# Substitutions in a minibinder against pyridoxamine 5'-phosphate oxidase

The target was pyridoxamine 5'-phosphate oxidase from Flavobacteriaceae.

Target sequence: MLNDLFTETWKELECGAREENHPFNICSLATFETPTQIKQRFVNLRKVTKKKSLLFYTDIRSSKIEHLRANPAASVVFYNHLLHLQLFLRGKIKLHTDDELWEDHRLKVDGRSINDYNTKYPPGKKIKNPLEVKRTNDLNFAVLELVPDGIEYLKLRAEPNRLRALFEKKDEEWEKTFLIP

Starting binder, the first parent sequence: QSLMEEMQRDVQRMFSEELREARRRSGKVSGAQLLELAAQAFDEYMQEFMARNGPDFFDDDMEVTLRFDDH

Folding the sequences together gives this model.
């Protein structure tokens, strides 16, 4: 049963990265802004790697880049309201800005997606008119790779009661246990 | 108040309550535990929000900043 929950976890994450309109297309990413502040924002899940890491895209000029350089610890929360399934993943984010992984994913940023990263000024700059967004030929692209070391599985409407499980990575192996829900 | 301001306030309150309880039980709370408590607070908010409003109110630019004392 624990192995089935672990398999379901990765199957749902892979679907979230691949399938349009999957509830796991979007998750909340929590990172430290300062030692006493945590910033949480929504990000789009772009890929689940064969090594069981999660890839997200961001603007390289984003303040989260500086924050992650200072403290790479991160957690993400996925919620599927159709399955009543919540996944918490904790780990560390590796930044990719000019390596082979970055280059491979940069080549996939075409069409409409390129406009998320080619603005003249960084995201979050105050503007008076939303039509004033200027663009250049520069691509301000970065890939965030969350390498999880712990996953908490919570299924709220499982019968006869909620299912709660913890998956922890130790020495390249995943230890699995049930938790009291 | 805007929807974002309500979310920010409510998630902050939930996080602060969970952190206070965790500190009462265990004393120190690690950085990993802080991030997990933040995620838990957000999840609890999102479950209630989705129940009231449906699932379609997501915006890529939404951010929640959770503040806490370092003891």
């Amino acid at each position: 049963m624990l192995n089935d929950l672990f398999t379901e976890t990765w199957k749902e994450l892979e679907c979230g990265a691949r399938e349009e309109n999957h509830p796991f297309n979007i998750c909340s990413l929590a990172t430290f802004e300062t030692p006493t502040q945590i910033k949480q924002r929504f990000v789009n899940l772009r890929k689940v790697t064969k090594k069981k890491s999660l890839l997200f895209y961001t603007d390289i000029r984003s303040s989260k880049i500086e924050h992650l350089r200072a403290n790479p610890a991160a957690s993400v929360v996925f919620y599927n309201h159709l399955l009543h399934l919540q996944l918490f993943l904790r780990g560390k984010i590796k930044l990719h800005t000019d390596d082979e992984l970055w280059e491979d994913h940069r080549l996939k940023v075409d069409g409409r997606s390129i406009n998320d990263y080619n603005t003249k000024y960084p995201p979050g700059k105050k503007i008076k008119n939303p039509l004033e967004v200027k663009r250049t030929n520069d691509l301000n692209f970065a890939v965030l790779e969350l390498v999880p070391d712990g996953i908490e599985y919570l299924k709220l409407r499982a019968e006869p009661n909620r299912l709660r499980a913890l998956f922890e990575k130790k020495d390249e192996e995943w230890e699995k246990t049930f938790l009291i829900p | 108040q805007s929807l974002m301001e309500e979310m920010q306030r409510d998630v902050q309150r939930m996080f602060s309550e969970e952190l206070r309880e965790a500190r009462r039980r265990s004393g120190k709370v690690s950085g990993a535990q802080l991030l997990e408590l933040a995620a838990q607070a957000f999840d609890e908010y999102m479950q209630e929000f989705m129940a009231r409003n449906g699932p379609d109110f997501f915006d890529d630019d939404m951010e929640v900043t959770l503040r806490f004392d370092d003891h």

All structures were computer models, and the effects on binding were predicted from them rather than measured.

Variant 1 was A38N + D60I. Ala38, in the binder's second helix, lay against target Ile38, while loop residue Asp60 grazed target Phe42 and Asn44. The pair was predicted to impair binding severely relative to the parent sequence. No reliable binding arrangement emerged, so the contacts offered no explanation.

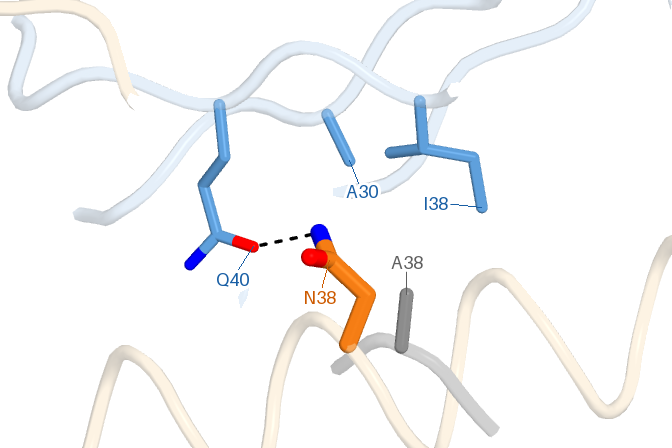
A38N near target Ala30, Ile38 and Gln40, with the old side chain gray, the new one orange and target residues blue. Only one of the repeated predictions is pictured each time, with dashes for its possible hydrogen bonds; only those that persist from model to model count as bonds in the text.

Variant 2 was L34W + P55L. Helical Leu34 rested on target Phe32, and loop residue Pro55 on target His81. This variant was predicted to impair binding. Trp34 found no partner beyond Phe32, and Leu55 made no consistent contact. Removing proline may have loosened the loop.

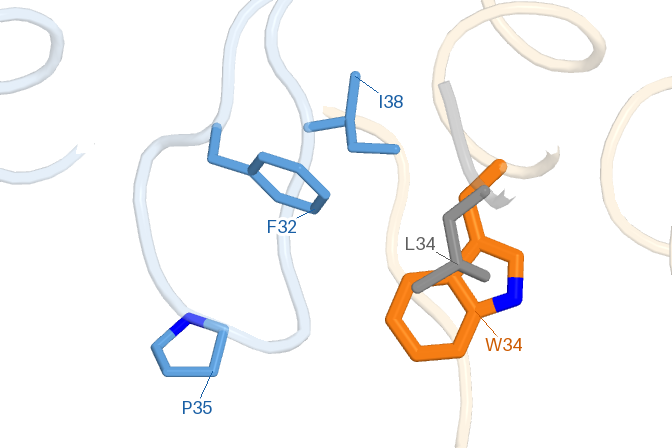
L34W beside target Phe32, Pro35 and Ile38.

Variant 3, M62H + F68S, changed two binder loop residues. Met62 touched target Phe42, while Phe68 nestled among target Phe32, Pro35, Thr36, Gln37 and Ile38. A large impairment of binding was predicted. Ser68 kept the backbone hydrogen bond to Thr36 but lost the other neighbors, and His62 only skimmed target Gln40 and Arg41. Lost hydrophobic burial was the likely cost.

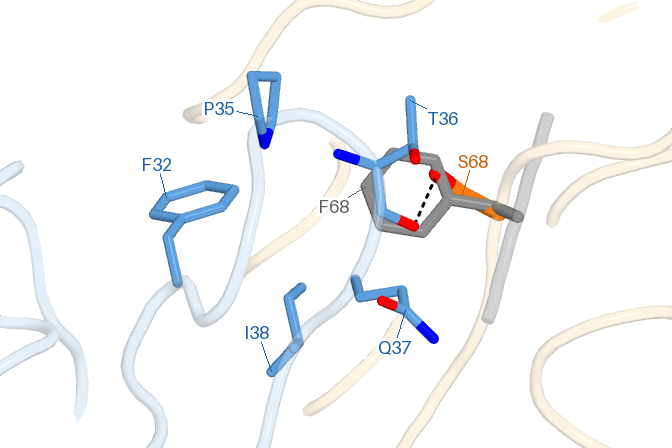
F68S among target Phe32, Pro35, Thr36, Gln37 and Ile38.

Variant 4 was D43T + F58N. Helical Asp43 lay against target Val77, Gln86 and Phe88, hydrogen-bonding to Gln86, and loop residue Phe58 leaned on target Phe42. The substitutions were predicted to impair binding greatly. Thr43 kept Val77 and hydrogen-bonded to target Ser28, but Asn58 abandoned Phe42, probably sacrificing useful aromatic packing.

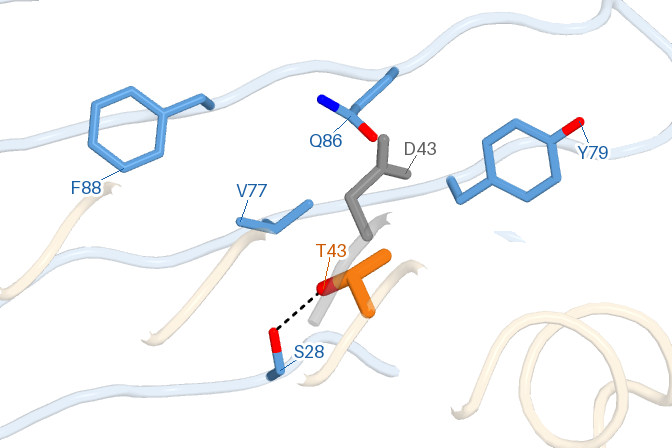
D43T with target Ser28, Val77, Tyr79, Gln86 and Phe88.

Variant 5 was F42I + D43M. The binder's helical Phe42 touched target Ser28, Gln40 and Phe42, next to Asp43 on target Val77, Gln86 and Phe88. Together they were predicted to improve binding, and this became the parent sequence. Ile42 retained only Gln40, while Met43 spread across Val77, Gln86 and target Tyr79. A flexible nonpolar chain plausibly suited this greasy patch better than a carboxylate, which is costly to bury, though neither substitution was tested alone.

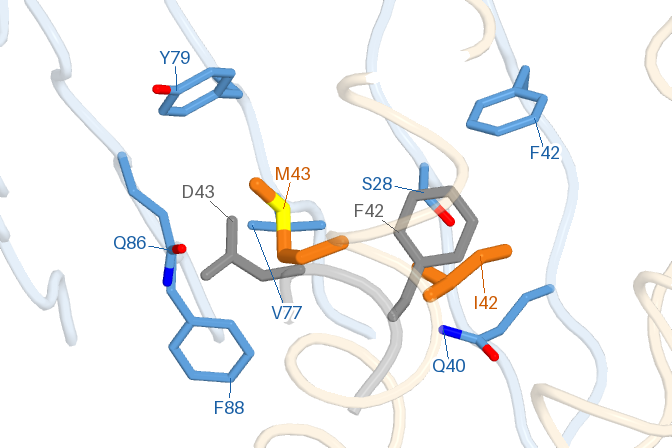
D43M and F42I with target Ser28, Gln40, Phe42, Val77, Tyr79, Gln86 and Phe88.

Variant 6 was P55L + R67H. In the new parent sequence, Pro55 sat on target Ile26, and Arg67, in the binder's strand, lay along target Gln37. The combination was predicted to impair binding. His67 added a hydrogen bond to Gln37, but Leu55 only brushed target Asn21 and Ile26, and binder Phe58 left target Phe42. Proline may again have been needed to shape the loop.

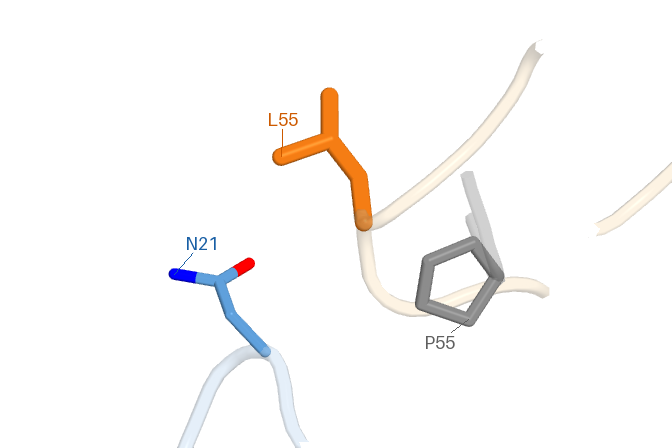
P55L near target Asn21, with the old binder superimposed on the new pose.

Variant 7 was G31D + D59T. Helical Gly31 and loop residue Asp59 had only glancing contact with target Phe32 and Phe42, respectively. Binding was predicted to improve, and both substitutions were carried into the parent sequence. Asp31 now rested against Phe32, while Thr59 stayed peripheral. Elsewhere, binder Met50 reached target His81 and binder Leu66 settled on target Ile38. Replacing glycine may have steadied the helix while adding contact.

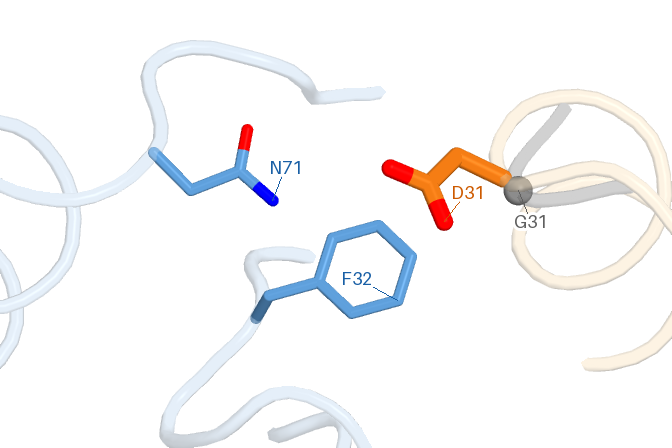
G31D beside target Phe32 and Asn71.

Variant 8 was A39S + D70R. Helical Ala39 faced target Val77 and Phe88, and Asp70, in the binder's tail, grazed target Thr36. Predicted binding was essentially unchanged, so the parent sequence stayed. Ser39 kept both neighbors and hydrogen-bonded to target Ser75, while Arg70 bonded to the backbone of target Pro35. These gains perhaps only offset losses such as the salt bridge from binder Glu36 to target Arg164.

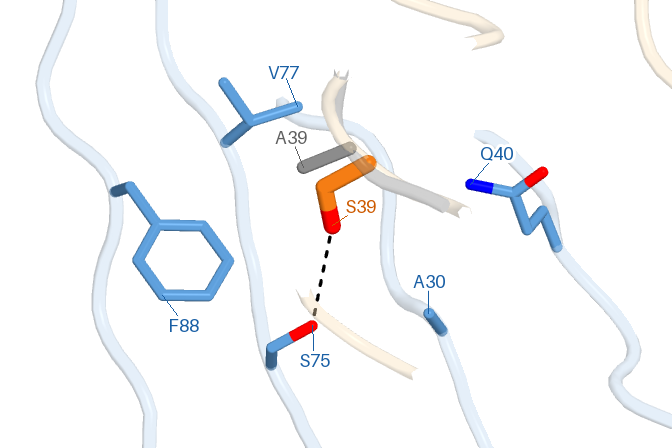
A39S with target Ala30, Gln40, Ser75, Val77 and Phe88.

Variant 9, L35T + F49T, altered the binder's second helix. Leu35 occupied a site formed by target Ala30, Phe32, Ala73, Ala74 and Ser75, and Phe49 touched target Phe42. The pair was predicted to impair binding. Thr35 hydrogen-bonded to Ser75 but no longer reached Ala30, and Thr49 had no lasting contact. Threonine probably supplied too little nonpolar surface, and it also favors helices less.

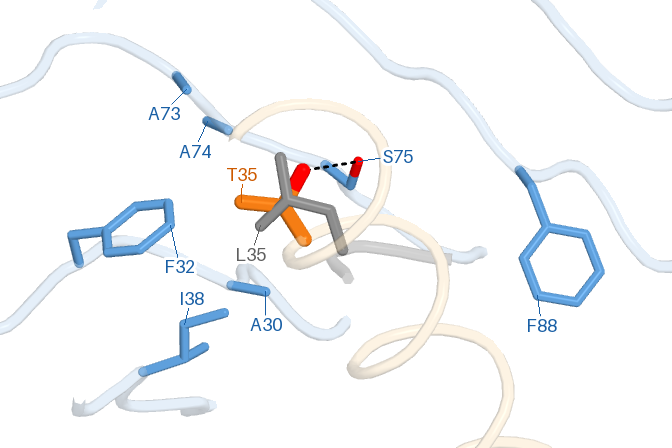
L35T among target Ala30, Phe32, Ile38, Ala73, Ala74, Ser75 and Phe88.

Variant 10 was D61A + R67H. Loop residue Asp61 touched target Pro123 and hydrogen-bonded to the backbone of target Gly124, while Arg67 ran alongside target Gln37. These changes were predicted to impair binding. Ala61 lost its hold on the target, and His67 again hydrogen-bonded to Gln37. The missing aspartate anchor was a plausible cause, although histidine, present in variant 6 too, could have contributed.

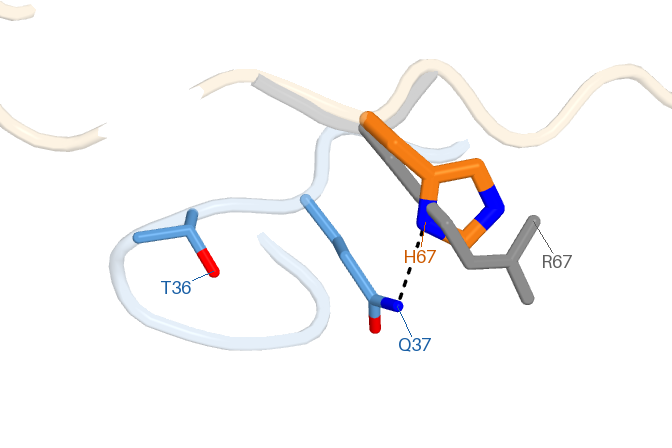
R67H next to target Thr36 and Gln37.

Variant 11 was A39I + F68I. Binder Ala39 met target Val77 and Phe88, and binder Phe68 covered the target stretch from Pro35 to Ile38. The prediction was for impaired binding. Ile39 added target Ala30, Ser75 and Val76, but binder Glu36 lost target Phe88 and Arg164. Ile68 kept its backbone bond and gained target Phe32 while losing Pro35 and Gln37. Branched bulk may have crowded the helix, or isoleucine may have replaced the flat ring poorly.

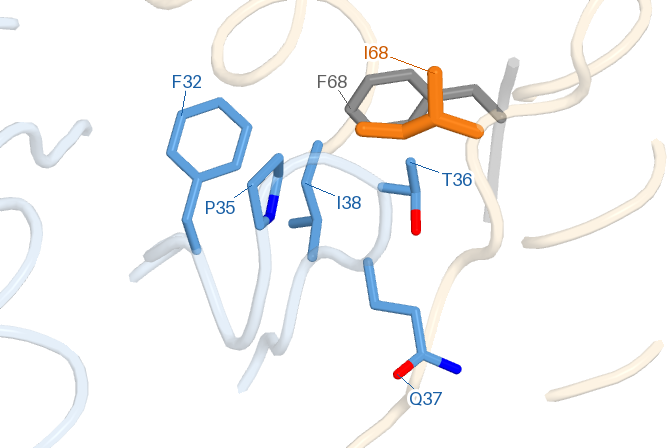
F68I with target Phe32, Pro35, Thr36, Gln37 and Ile38.

Variant 12 was I42T + F58I. Binder Ile42 lay on target Gln40, and binder Phe58 on target Phe42. The variant was predicted to impair binding sharply. Yet Thr42 added a hydrogen bond to Gln40, and Ile58 touched target Ile26 as well as Phe42. Binder Met50 and Leu66 did lose target His81 and Ile38, but the contacts did not readily explain so large an effect.

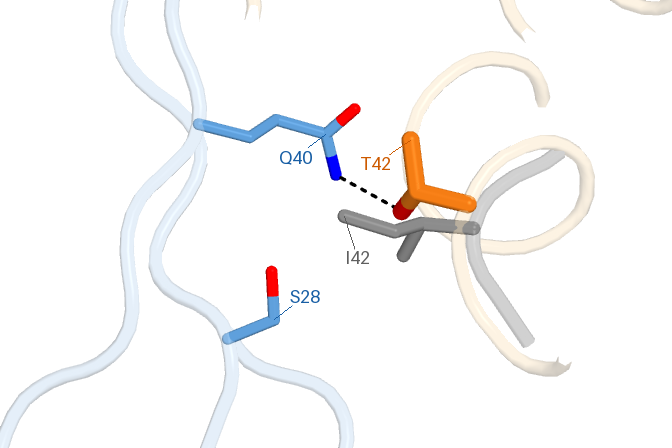
I42T beside target Ser28 and Gln40.

Variant 13 was A39E + E63Q. Binder Ala39 adjoined target Val77 and Phe88, while loop residue Glu63 formed salt bridges with target Lys39 and Arg41. No appreciable change in binding was predicted, and the parent sequence was kept. Glu39 paired with target Arg90 and hydrogen-bonded to target Ser75, whereas Gln63 stayed against its partners without the charge pairing. Electrostatic gains and losses may have cancelled.

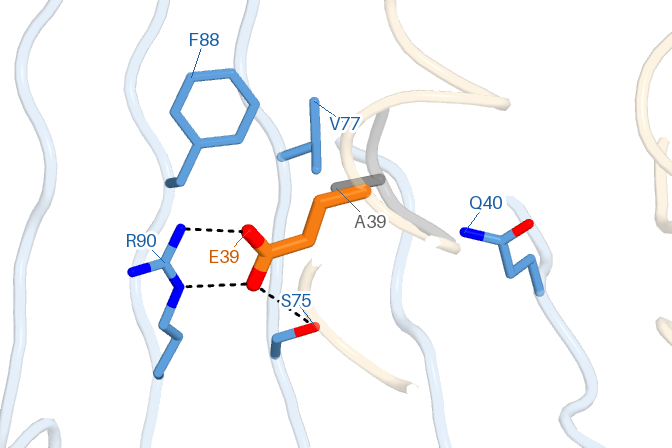
A39E with target Gln40, Ser75, Val77, Phe88 and Arg90.

Variant 14 was A38S + L66Y. Binder Ala38 touched target Gln40 and hydrogen-bonded to it through the backbone. Strand residue Leu66 met target Ile38 through both backbone and side chain. Predicted binding stayed about level, and neither substitution was adopted. Ser38 only skimmed target Ala30 and Ile38, while Tyr66 preserved the strand pairing and extended to Gln40, perhaps making up what serine gave away.

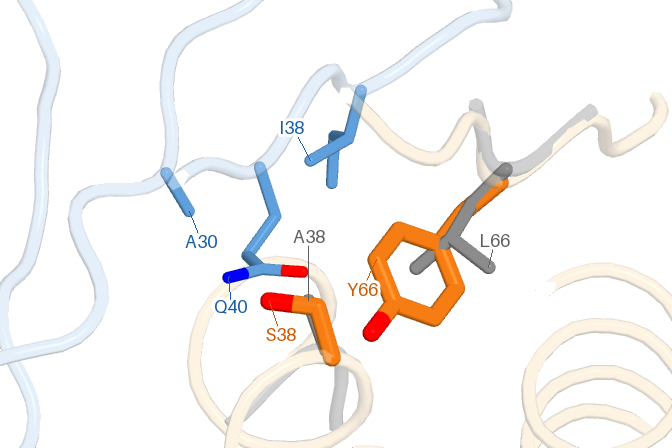
L66Y and A38S near target Ala30, Ile38 and Gln40.

Variant 15 was D31F + M46I. On the binder's helix, Asp31 touched target Phe32, and Met46 spanned target Phe42, Val77 and Phe78. The two were predicted to impair binding. Phe31 gained no new partner, Ile46 retained only Phe42, and binder Phe49 and Met50 lost contacts. Shorter, branched isoleucine probably could not match methionine's reach.

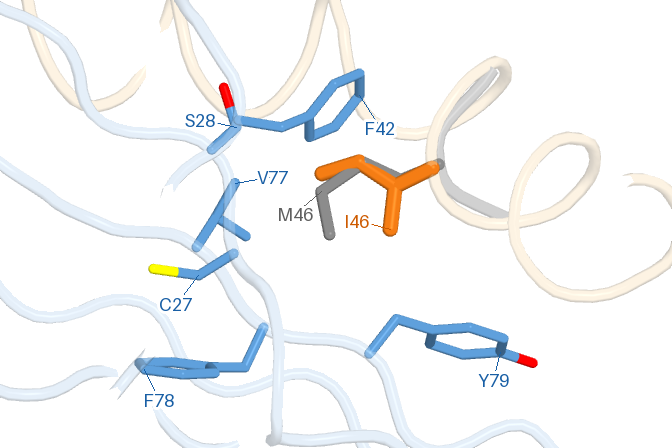
M46I among target Cys27, Ser28, Phe42, Val77, Phe78 and Tyr79.

Variant 16 was V64Q + D69V. Val64, in the binder's strand, paired backbone to backbone with target Gln40, and tail residue Asp69 brushed target Thr36. This pair was predicted to impair binding severely. The binder shifted, leaving Gln64 without a stable partner and placing Val69 against target Val43 and Asn44. Valine favors strands, so its loss may have undone the pairing, though the new hydrophobic residue could also have encouraged the shift.

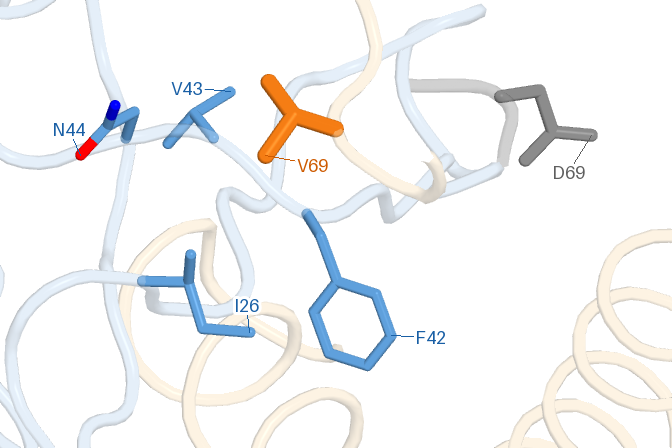
D69V near target Ile26, Phe42, Val43 and Asn44, with the old binder superimposed on the new pose.

The best design was variant 7, carrying G31D + F42I + D43M + D59T. It was predicted to improve binding greatly over the start, with a confidently modelled interface.

Final sequence: QSLMEEMQRDVQRMFSEELREARRRSGKVSDAQLLELAAQAIMEYMQEFMARNGPDFFTDDMEVTLRFDDH

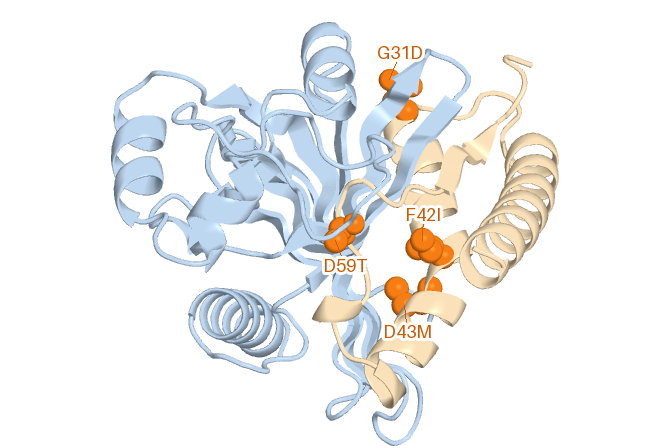
The final complex, with the target pale blue, the binder pale orange and side chains that differ from the start as orange spheres.

Because substitutions came in pairs, individual preferences remained inferences. The predictions favored a binder helix presenting nonpolar side chains: Leu35 toward target Ala30 and Phe32, isoleucine at 42 against target Gln40, and flexible methionines at 43 and 46 around target Val77, Phe78 and Tyr79. They also favored a strand, through binder Val64 and Leu66, paired with the backbone of target Gln40 and Ile38.

Around these, the preferred binder residues were Phe49 and Phe58 on target Phe42, Phe68 over target Pro35 to Ile38, Pro55 in the loop, Asp31 by target Phe32 and Asp61 by target Gly124. Position 39 appeared to tolerate serine or glutamate, and position 66 tyrosine. The predictions argued against shrinking the hydrophobic anchors, trading them for polar residues that merely added a hydrogen bond, or disturbing the strand pairing.